Substitutions in a nanobody directed at a Bacteroides fragilis helix-turn-helix protein

The target was a helix-turn-helix (HTH) domain-containing protein from Bacteroides fragilis, possibly represented by a single domain. The binder was a 126-residue nanobody, numbered sequentially along its chain. All structures and outcomes were computed, and none was measured in an assay.

Target sequence: MKTLDRIRKIVQLHKLIQTERTGSSKKLSFSLNLSQRTVQLYLDELRDMGAEVLYDQIRCTYYYKNRFDIEFHLSIVVEEKNK

Starting nanobody: QVQLVESGGGLVQAGGSLRLSCAASGRTDDIRAMGWFRQAQGKEREFVATITVAFGLEYYTNSVKGRFTISRDDATNTVYLQMNSLKPEDTAIYYCAAALLGGRFKYGVAGSYNYWGQGTQVTVSS

A model of the two together, with the target as the first chain:
Amino acid sequence: MKTLDRIRKIVQLHKLIQTERTGSSKKLSFSLNLSQRTVQLYLDELRDMGAEVLYDQIRCTYYYKNRFDIEFHLSIVVEEKNK
Amino acid sequence: QVQLVESGGGLVQAGGSLRLSCAASGRTDDIRAMGWFRQAQGKEREFVATITVAFGLEYYTNSVKGRFTISRDDATNTVYLQMNSLKPEDTAIYYCAAALLGGRFKYGVAGSYNYWGQGTQVTVSS
Repeated sequence: MKTLDRIRKIVQLHKLIQTERTGSSKKLSFSLNLSQRTVQLYLDELRDMGAEVLYDQIRCTYYYKNRFDIEFHLSIVVEEKNK
Repeated sequence: QVQLVESGGGLVQAGGSLRLSCAASGRTDDIRAMGWFRQAQGKEREFVATITVAFGLEYYTNSVKGRFTISRDDATNTVYLQMNSLKPEDTAIYYCAAALLGGRFKYGVAGSYNYWGQGTQVTVSS
């Protein structure tokens, strides 16, 4: 459960930054149901992975300055037992 | 300040297992990652494993992949290192380390970590 919720928040944060619709860190905090300190941890971890995450005060949004994308790969294998 | 206290070291036969714990106390809210380094006698301290706080990403040095597992309990600010299939070359003093929010962070670089424990000895006999 906690792992899926964490993944959901990472995906949501990434998409908001990618589409330039985050708002301030305070708005992100409300949107993600995370403390502002935790939002900064998330942003720093994106930066550790190579994202150039900047804040535009005029547009009131975080954005990626570089080309950065996160691809999630999920495989679900369902096999019926042989008789 | 952050204090790190390791436990769980000891003597074990090759092929055995040990579980190390590291409890963080003090001003822990800004910790971004916690991990383990080790230093064998006469060698430099080397990276073993790290877990990040935000995304929970796990990083391992190649020689321990598949044998060691790092985990973290958010509620207690405690990190664990489960060490299975231990080998004599795993013998070392194991140090817990914590890195703080801000600045550049590289998980395998000791200089990226701001706080260190006193170390716990792991000895693997053949």

The site lay on target helices and included Arg6, Ile10 and much of the stretch from Arg37 to Met49. Each step modified the running best, initially the starting nanobody, and was compared with it.

Step 1 introduced Asp29Trp/Leu101Glu. In the binder, Asp29 of CDR1 had formed a salt bridge with target Arg37, and Leu101 of CDR3 had rested against target Gln40, Leu41 and Asp44. Under these substitutions, predicted binding was far worse, and no reliable complex emerged. Losing the salt bridge or placing a carboxylate near Asp44 could each have been responsible.

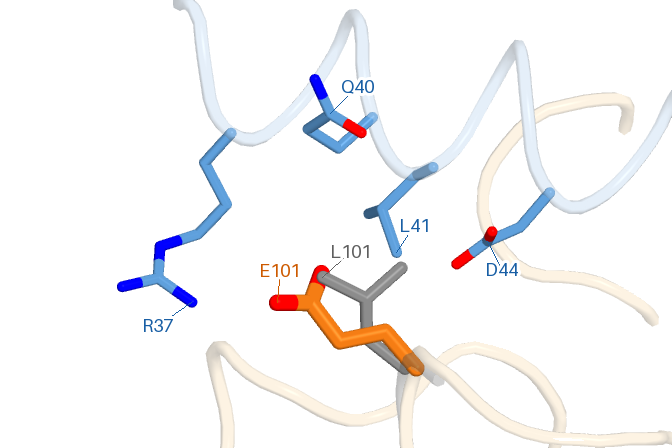
Leu101Glu near target Arg37, Gln40, Leu41 and Asp44, with the old side chain gray, the new one orange and target residues blue. Only one of the repeated predictions is pictured each time, with dashes for its possible hydrogen bonds; some don't hold up in repeat predictions, and the text doesn't count them.

Step 2 introduced Ala54Gly/Phe105Leu. Ala54 of CDR2 had contacted target Leu41, Tyr42 and Glu45, with a backbone hydrogen bond to Arg6, while Phe105 of CDR3 had lain against target Asp48. The pair was expected to raise affinity and became the running best. Gly54 only grazed its neighbors, but the backbones of Leu105 and Asp29 gained hydrogen bonds to Asp48 and Arg37, respectively. The loops may have settled more favorably, although neither substitution could be credited alone.

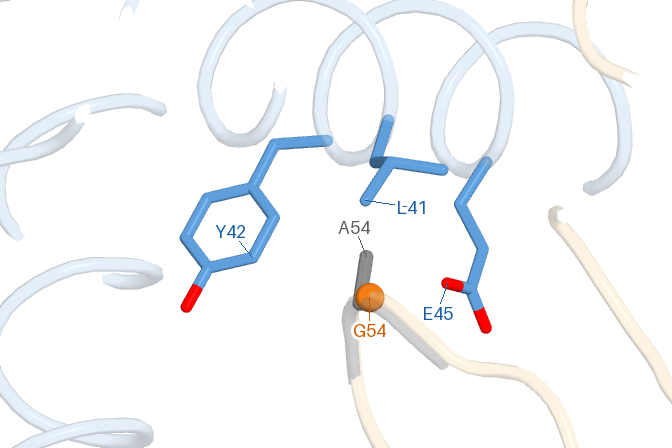
Ala54Gly near target Leu41, Tyr42 and Glu45.

Step 3 introduced Leu101Ala/Arg104Ser in CDR3. Leu101 had contacted target Gln40 and Leu41, and Arg104 had lain against target Arg47 and hydrogen-bonded to its backbone. Predicted affinity declined sharply from the running best, and the binder could not be placed with confidence. Shortening both side chains probably removed too much contact surface.

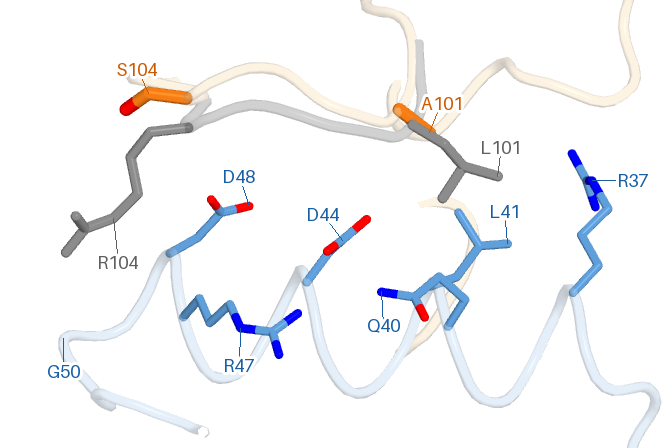
Leu101Ala/Arg104Ser near target Gln40, Leu41, Asp44, Arg47 and Asp48.

Step 4 introduced Phe55Ala in CDR2. Phe55 had nestled among target Ile10, Tyr42, Glu45, Leu46 and Met49, its backbone hydrogen-bonded to Glu45. In this variant, the modelled bond with the target was much weaker than in the running best, with no dependable binding mode. A methyl group presumably left this largely hydrophobic pocket unfilled.

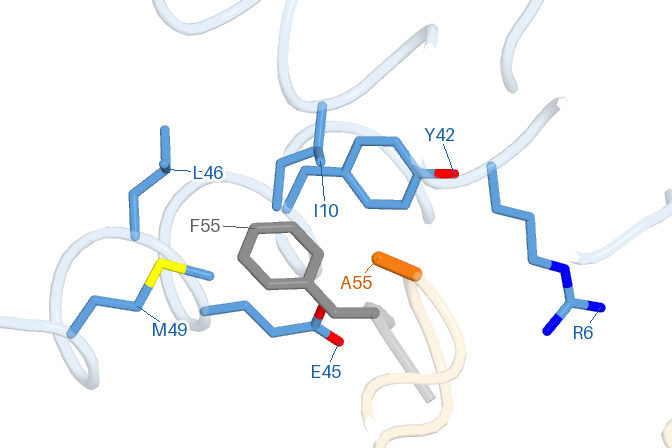
Phe55Ala near target Ile10, Tyr42, Glu45, Leu46 and Met49.

Step 5 introduced Arg104Tyr/Tyr107Phe in CDR3. Arg104 had engaged target Arg47, whereas Tyr107 had only brushed target Glu45 and Asp48. Under these substitutions, computed binding was far worse, and the arrangement of the complex was uncertain. The loss of a positive charge near an acidic surface, a poorly fitting ring at 104 or the missing hydroxyl at 107 might have contributed.

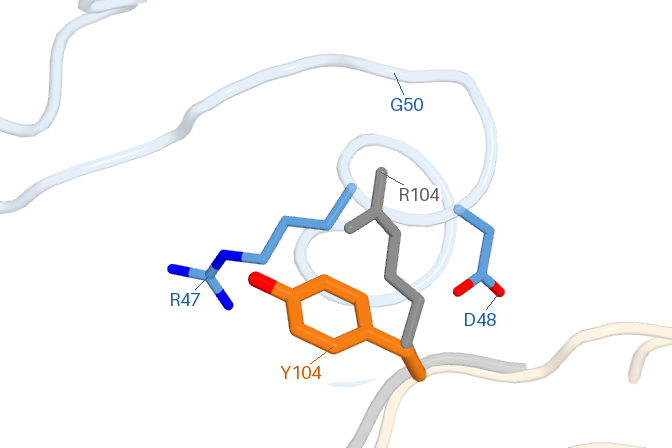
Arg104Tyr near target Arg47, Asp48 and Gly50.

Step 6 introduced Asp30Tyr in CDR1, where the aspartate had made marginal contact with target Arg37. The substitution was expected to leave affinity essentially intact and was not retained. Tyr30 formed no persistent contact, suggesting a position outside the main interface.

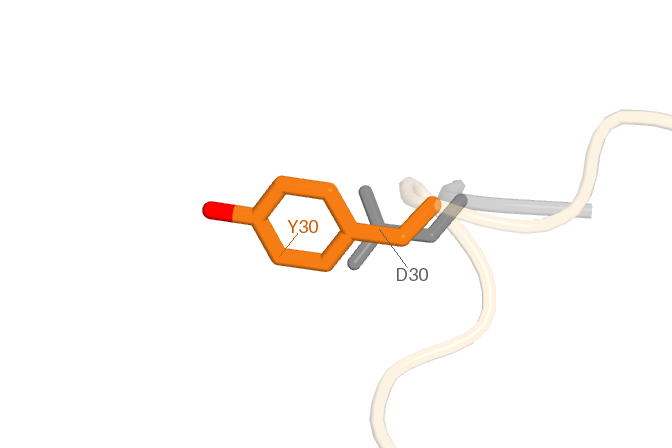
Asp30Tyr, with no target residue close enough to be drawn.

Step 7 introduced Asp30Asn/Arg32Gly in CDR1. Asp30 had skimmed target Arg37. Arg32 had lain against target Asp44, hydrogen-bonded to its backbone and formed salt bridges with Asp44 and Asp48. Predicted affinity fell far below the running best, and no credible complex was obtained. Since position 30 had tolerated tyrosine, losing Arg32 was the likelier cause, though it was not tested alone.

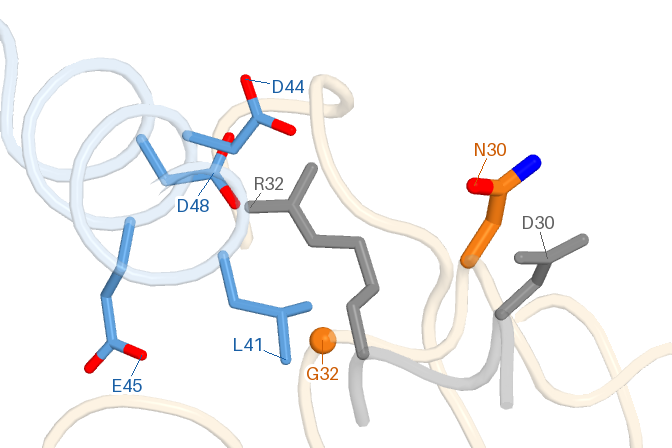
Asp30Asn/Arg32Gly near target Leu41, Asp44, Glu45 and Asp48.

Step 8 introduced Leu101Tyr, replacing the side chain that met target Gln40 and Leu41. The modelled bond with the target was much weaker than in the running best, and the binder found no well-defined position. A large, rigid ring probably fitted this helix surface less well than leucine.

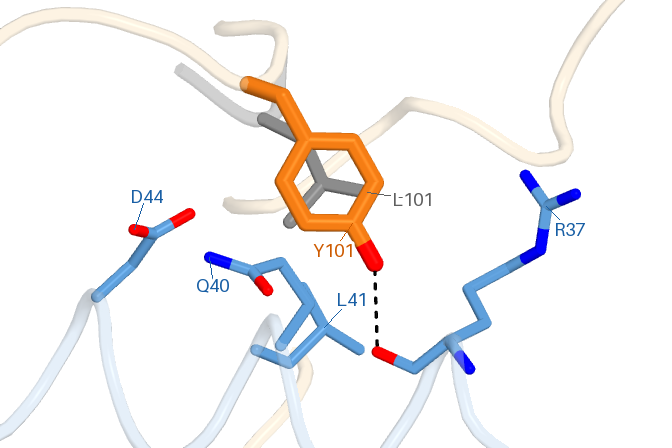
Leu101Tyr near target Arg37, Gln40, Leu41 and Asp44.

Step 9 introduced Thr28Tyr in CDR1, where the threonine had only just reached target Arg37. Under Thr28Tyr, predicted binding was about the same, and the running best stood. The tyrosine made similarly faint contact, consistent with a peripheral position.

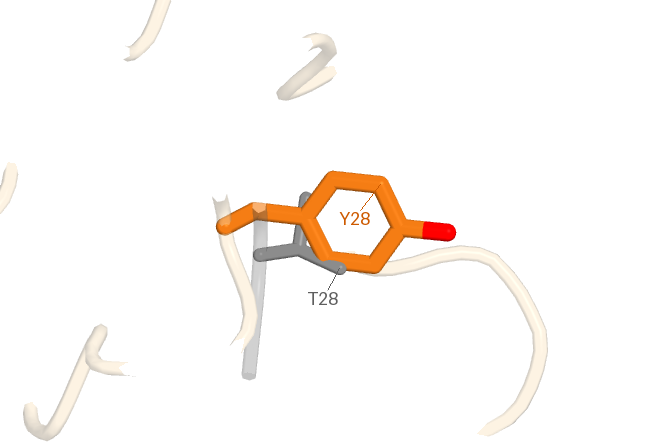
Thr28Tyr, with no target residue near enough to be shown.

Step 10 introduced Phe55Ser, replacing the ring held among target Ile10, Tyr42, Glu45, Leu46 and Met49. The substitution was expected to lower affinity greatly and gave no trustworthy complex. Serine, small like alanine and also polar, was probably a poor match for the pocket.

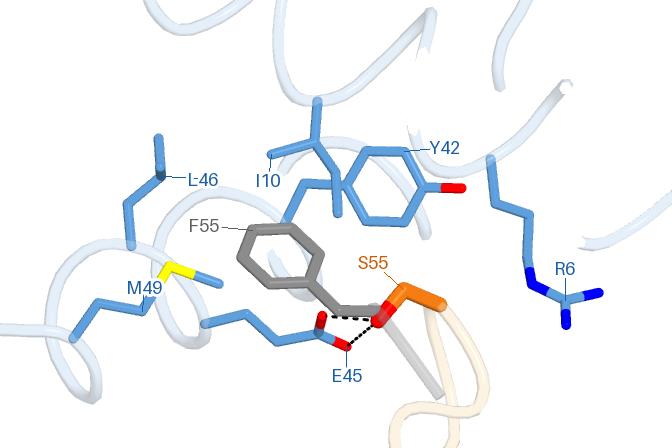
Phe55Ser near target Ile10, Tyr42, Glu45, Leu46 and Met49.

Step 11 introduced Asp29Glu/Phe55Ile. The backbone of Asp29 had hydrogen-bonded to target Arg37, and Phe55 had occupied the pocket beside target Tyr42. Computed affinity showed a steep decline from the running best, and the binding mode was unresolved. Alongside the alanine and serine results, this suggested that the pocket needed the size or flat shape of the ring as well as hydrophobicity, although Asp29Glu may have contributed.

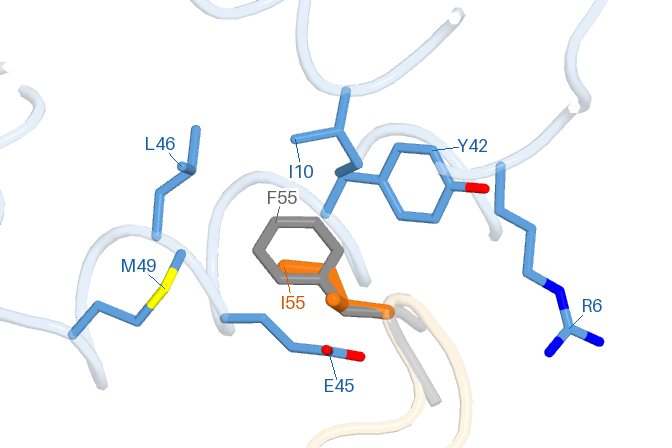
Phe55Ile near target Ile10, Tyr42, Glu45, Leu46 and Met49.

Step 12 introduced Glu58Pro in CDR2, where the glutamate had made no lasting contact with the target. In this variant, the predicted bond with the target was stronger, and it became the running best. Pro58 also stayed clear of the target, so contacts did not explain the gain. Proline may have stiffened the loop carrying Phe55, or removing a negative charge may have helped near an acidic site.

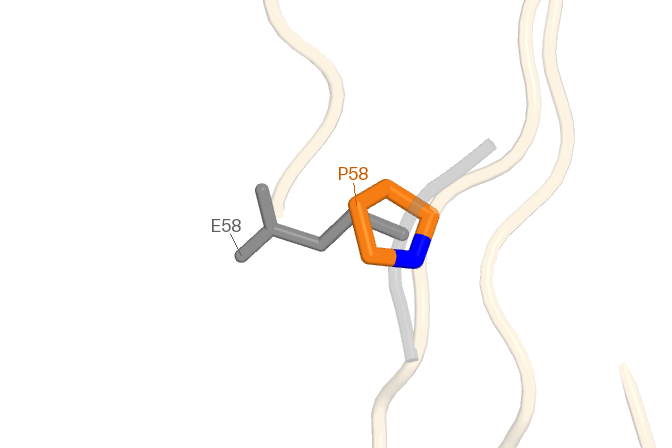
Glu58Pro, with no target residue within drawing distance.

Step 13 introduced Arg32Lys, replacing the arginine that paired with target Asp44 and Asp48 and hydrogen-bonded to the Asp44 backbone. Under Arg32Lys, predicted binding was far better, and the substitution was carried forward. Lys32 kept both salt bridges and the packing against Asp44, but not the hydrogen bond. Binder Leu101 regained contact with Asp44, while binder Gly102 lost its backbone hydrogen bond to that residue. The slimmer lysine may have supplied the same charge while letting CDR3 fit more comfortably.

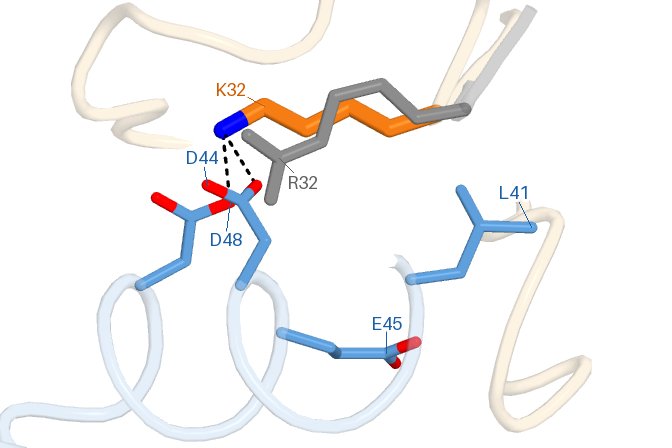
Arg32Lys near target Leu41, Asp44, Glu45 and Asp48.

Step 14 introduced Asp29Asn/Arg104Thr. Asp29 had bonded through its backbone to target Arg37, and Arg104 by now lay against target Arg47 with a salt bridge to Asp48. The pair was expected to leave affinity roughly intact and was not adopted. Asn29 preserved the backbone bond, whereas Thr104 only grazed Asp48. Arginine at 104 thus appeared dispensable in this background, so its loss need not have explained steps 3 and 5.

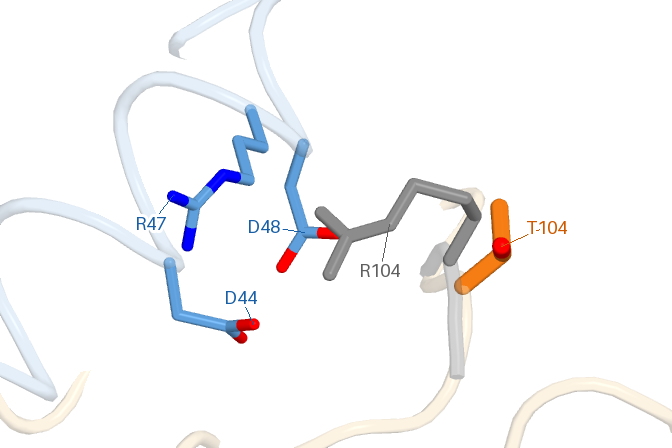
Arg104Thr near target Asp44, Arg47 and Asp48.

Step 15 introduced Leu101Pro, where the leucine now contacted target Leu41 and Asp44. Predicted affinity declined from the running best. Pro101 lost Leu41 and kept only slight contact with Asp44, probably because its ring lacked the reach of leucine and constrained the loop.

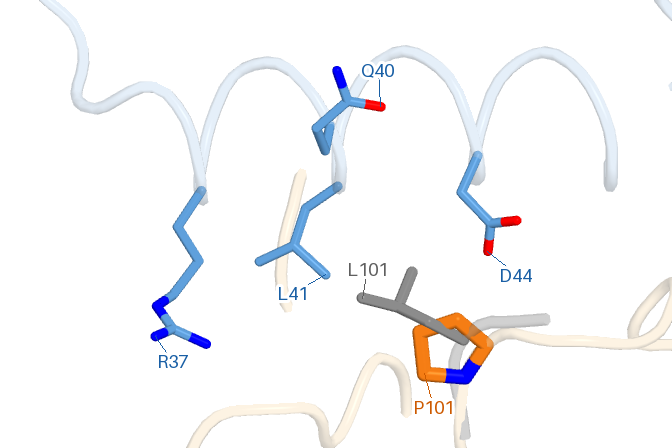
Leu101Pro near target Arg37, Gln40, Leu41 and Asp44.

Step 16 introduced Gly54Ala, restoring the original residue where glycine had lightly touched target Arg6, Leu41, Tyr42 and Glu45. The modelled bond with the target was about as strong as in the running best, which kept glycine. Ala54 settled against Leu41 and Tyr42 without evident benefit. Either small residue seemed acceptable, hinting that Phe105Leu had mattered more in step 2, although the background had since changed.

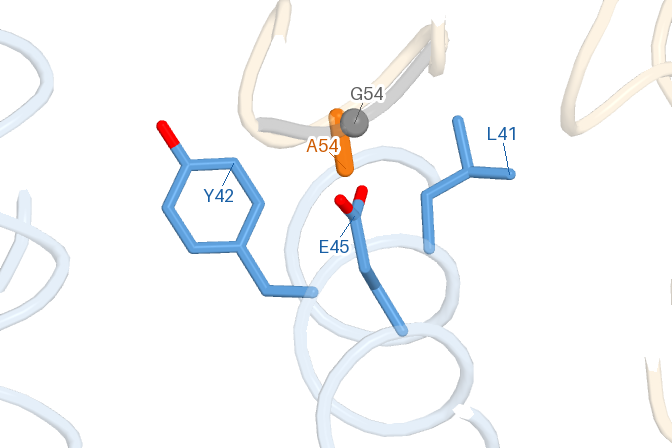
Gly54Ala near target Leu41, Tyr42 and Glu45.

Step 17 introduced Leu105Ile, where the leucine backbone had hydrogen-bonded to target Asp48. Under Leu105Ile, computed binding was essentially unaffected, and leucine was retained. Ile105 kept that bond and added packing against Asp48, while binder Lys32 lost its packing against Asp44. These small changes may have offset each other.

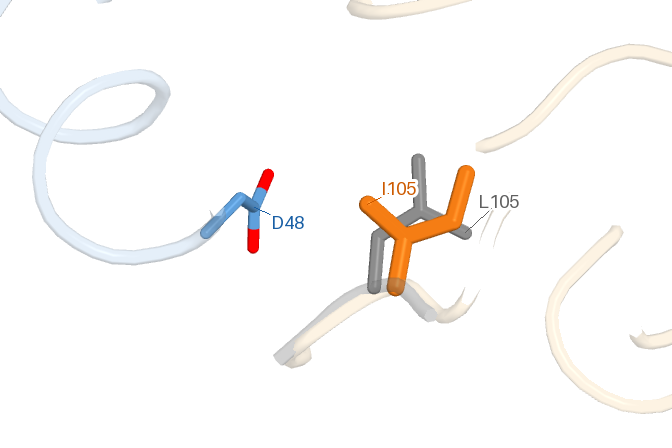
Leu105Ile near target Asp48.

The best design overall was that of step 13, carrying Arg32Lys/Ala54Gly/Glu58Pro/Phe105Leu. It was predicted to bind far better than the starting nanobody, and its interface was modelled with confidence.

Final nanobody: QVQLVESGGGLVQAGGSLRLSCAASGRTDDIKAMGWFRQAQGKEREFVATITVGFGLPYYTNSVKGRFTISRDDATNTVYLQMNSLKPEDTAIYYCAAALLGGRLKYGVAGSYNYWGQGTQVTVSS

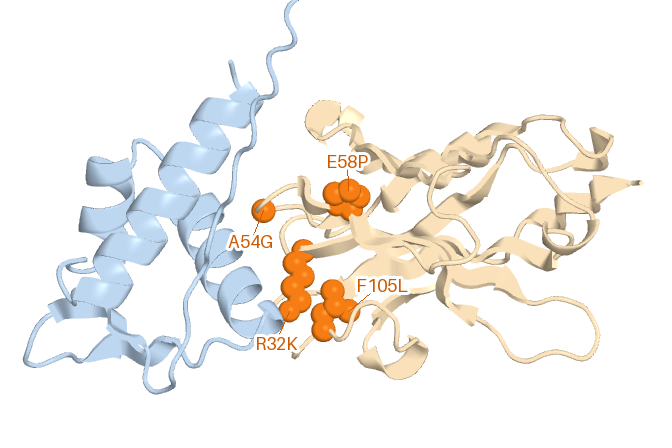
The final complex, with the target pale blue, the binder pale orange and side chains that differ from the start as orange spheres.

The predictions favored an interface built on binder positions 55, 32 and 101. Phenylalanine at 55 filled the pocket of target Ile10, Tyr42, Glu45, Leu46 and Met49. A positive side chain at 32, preferably lysine, paired with target Asp44 and Asp48, and leucine at 101 covered target Leu41 and Asp44. Support came from binder Thr52 hydrogen-bonding to Glu45, Val53 contacting Leu41, and the backbones at 29 and 105 bonding to Arg37 and Asp48. Proline was favored at 58, away from the target. Glycine or alanine served at 54 and leucine or isoleucine at 105, while tyrosine at 28 or 30 added nothing. Arg104 reached target Arg47 and Asp48, but threonine was tolerated there alongside Asp29Asn. The predictions argued against smaller or nonaromatic residues at 55, loss of the charge at 32, and shorter, aromatic or acidic replacements at 101, although some of these were tested only in pairs.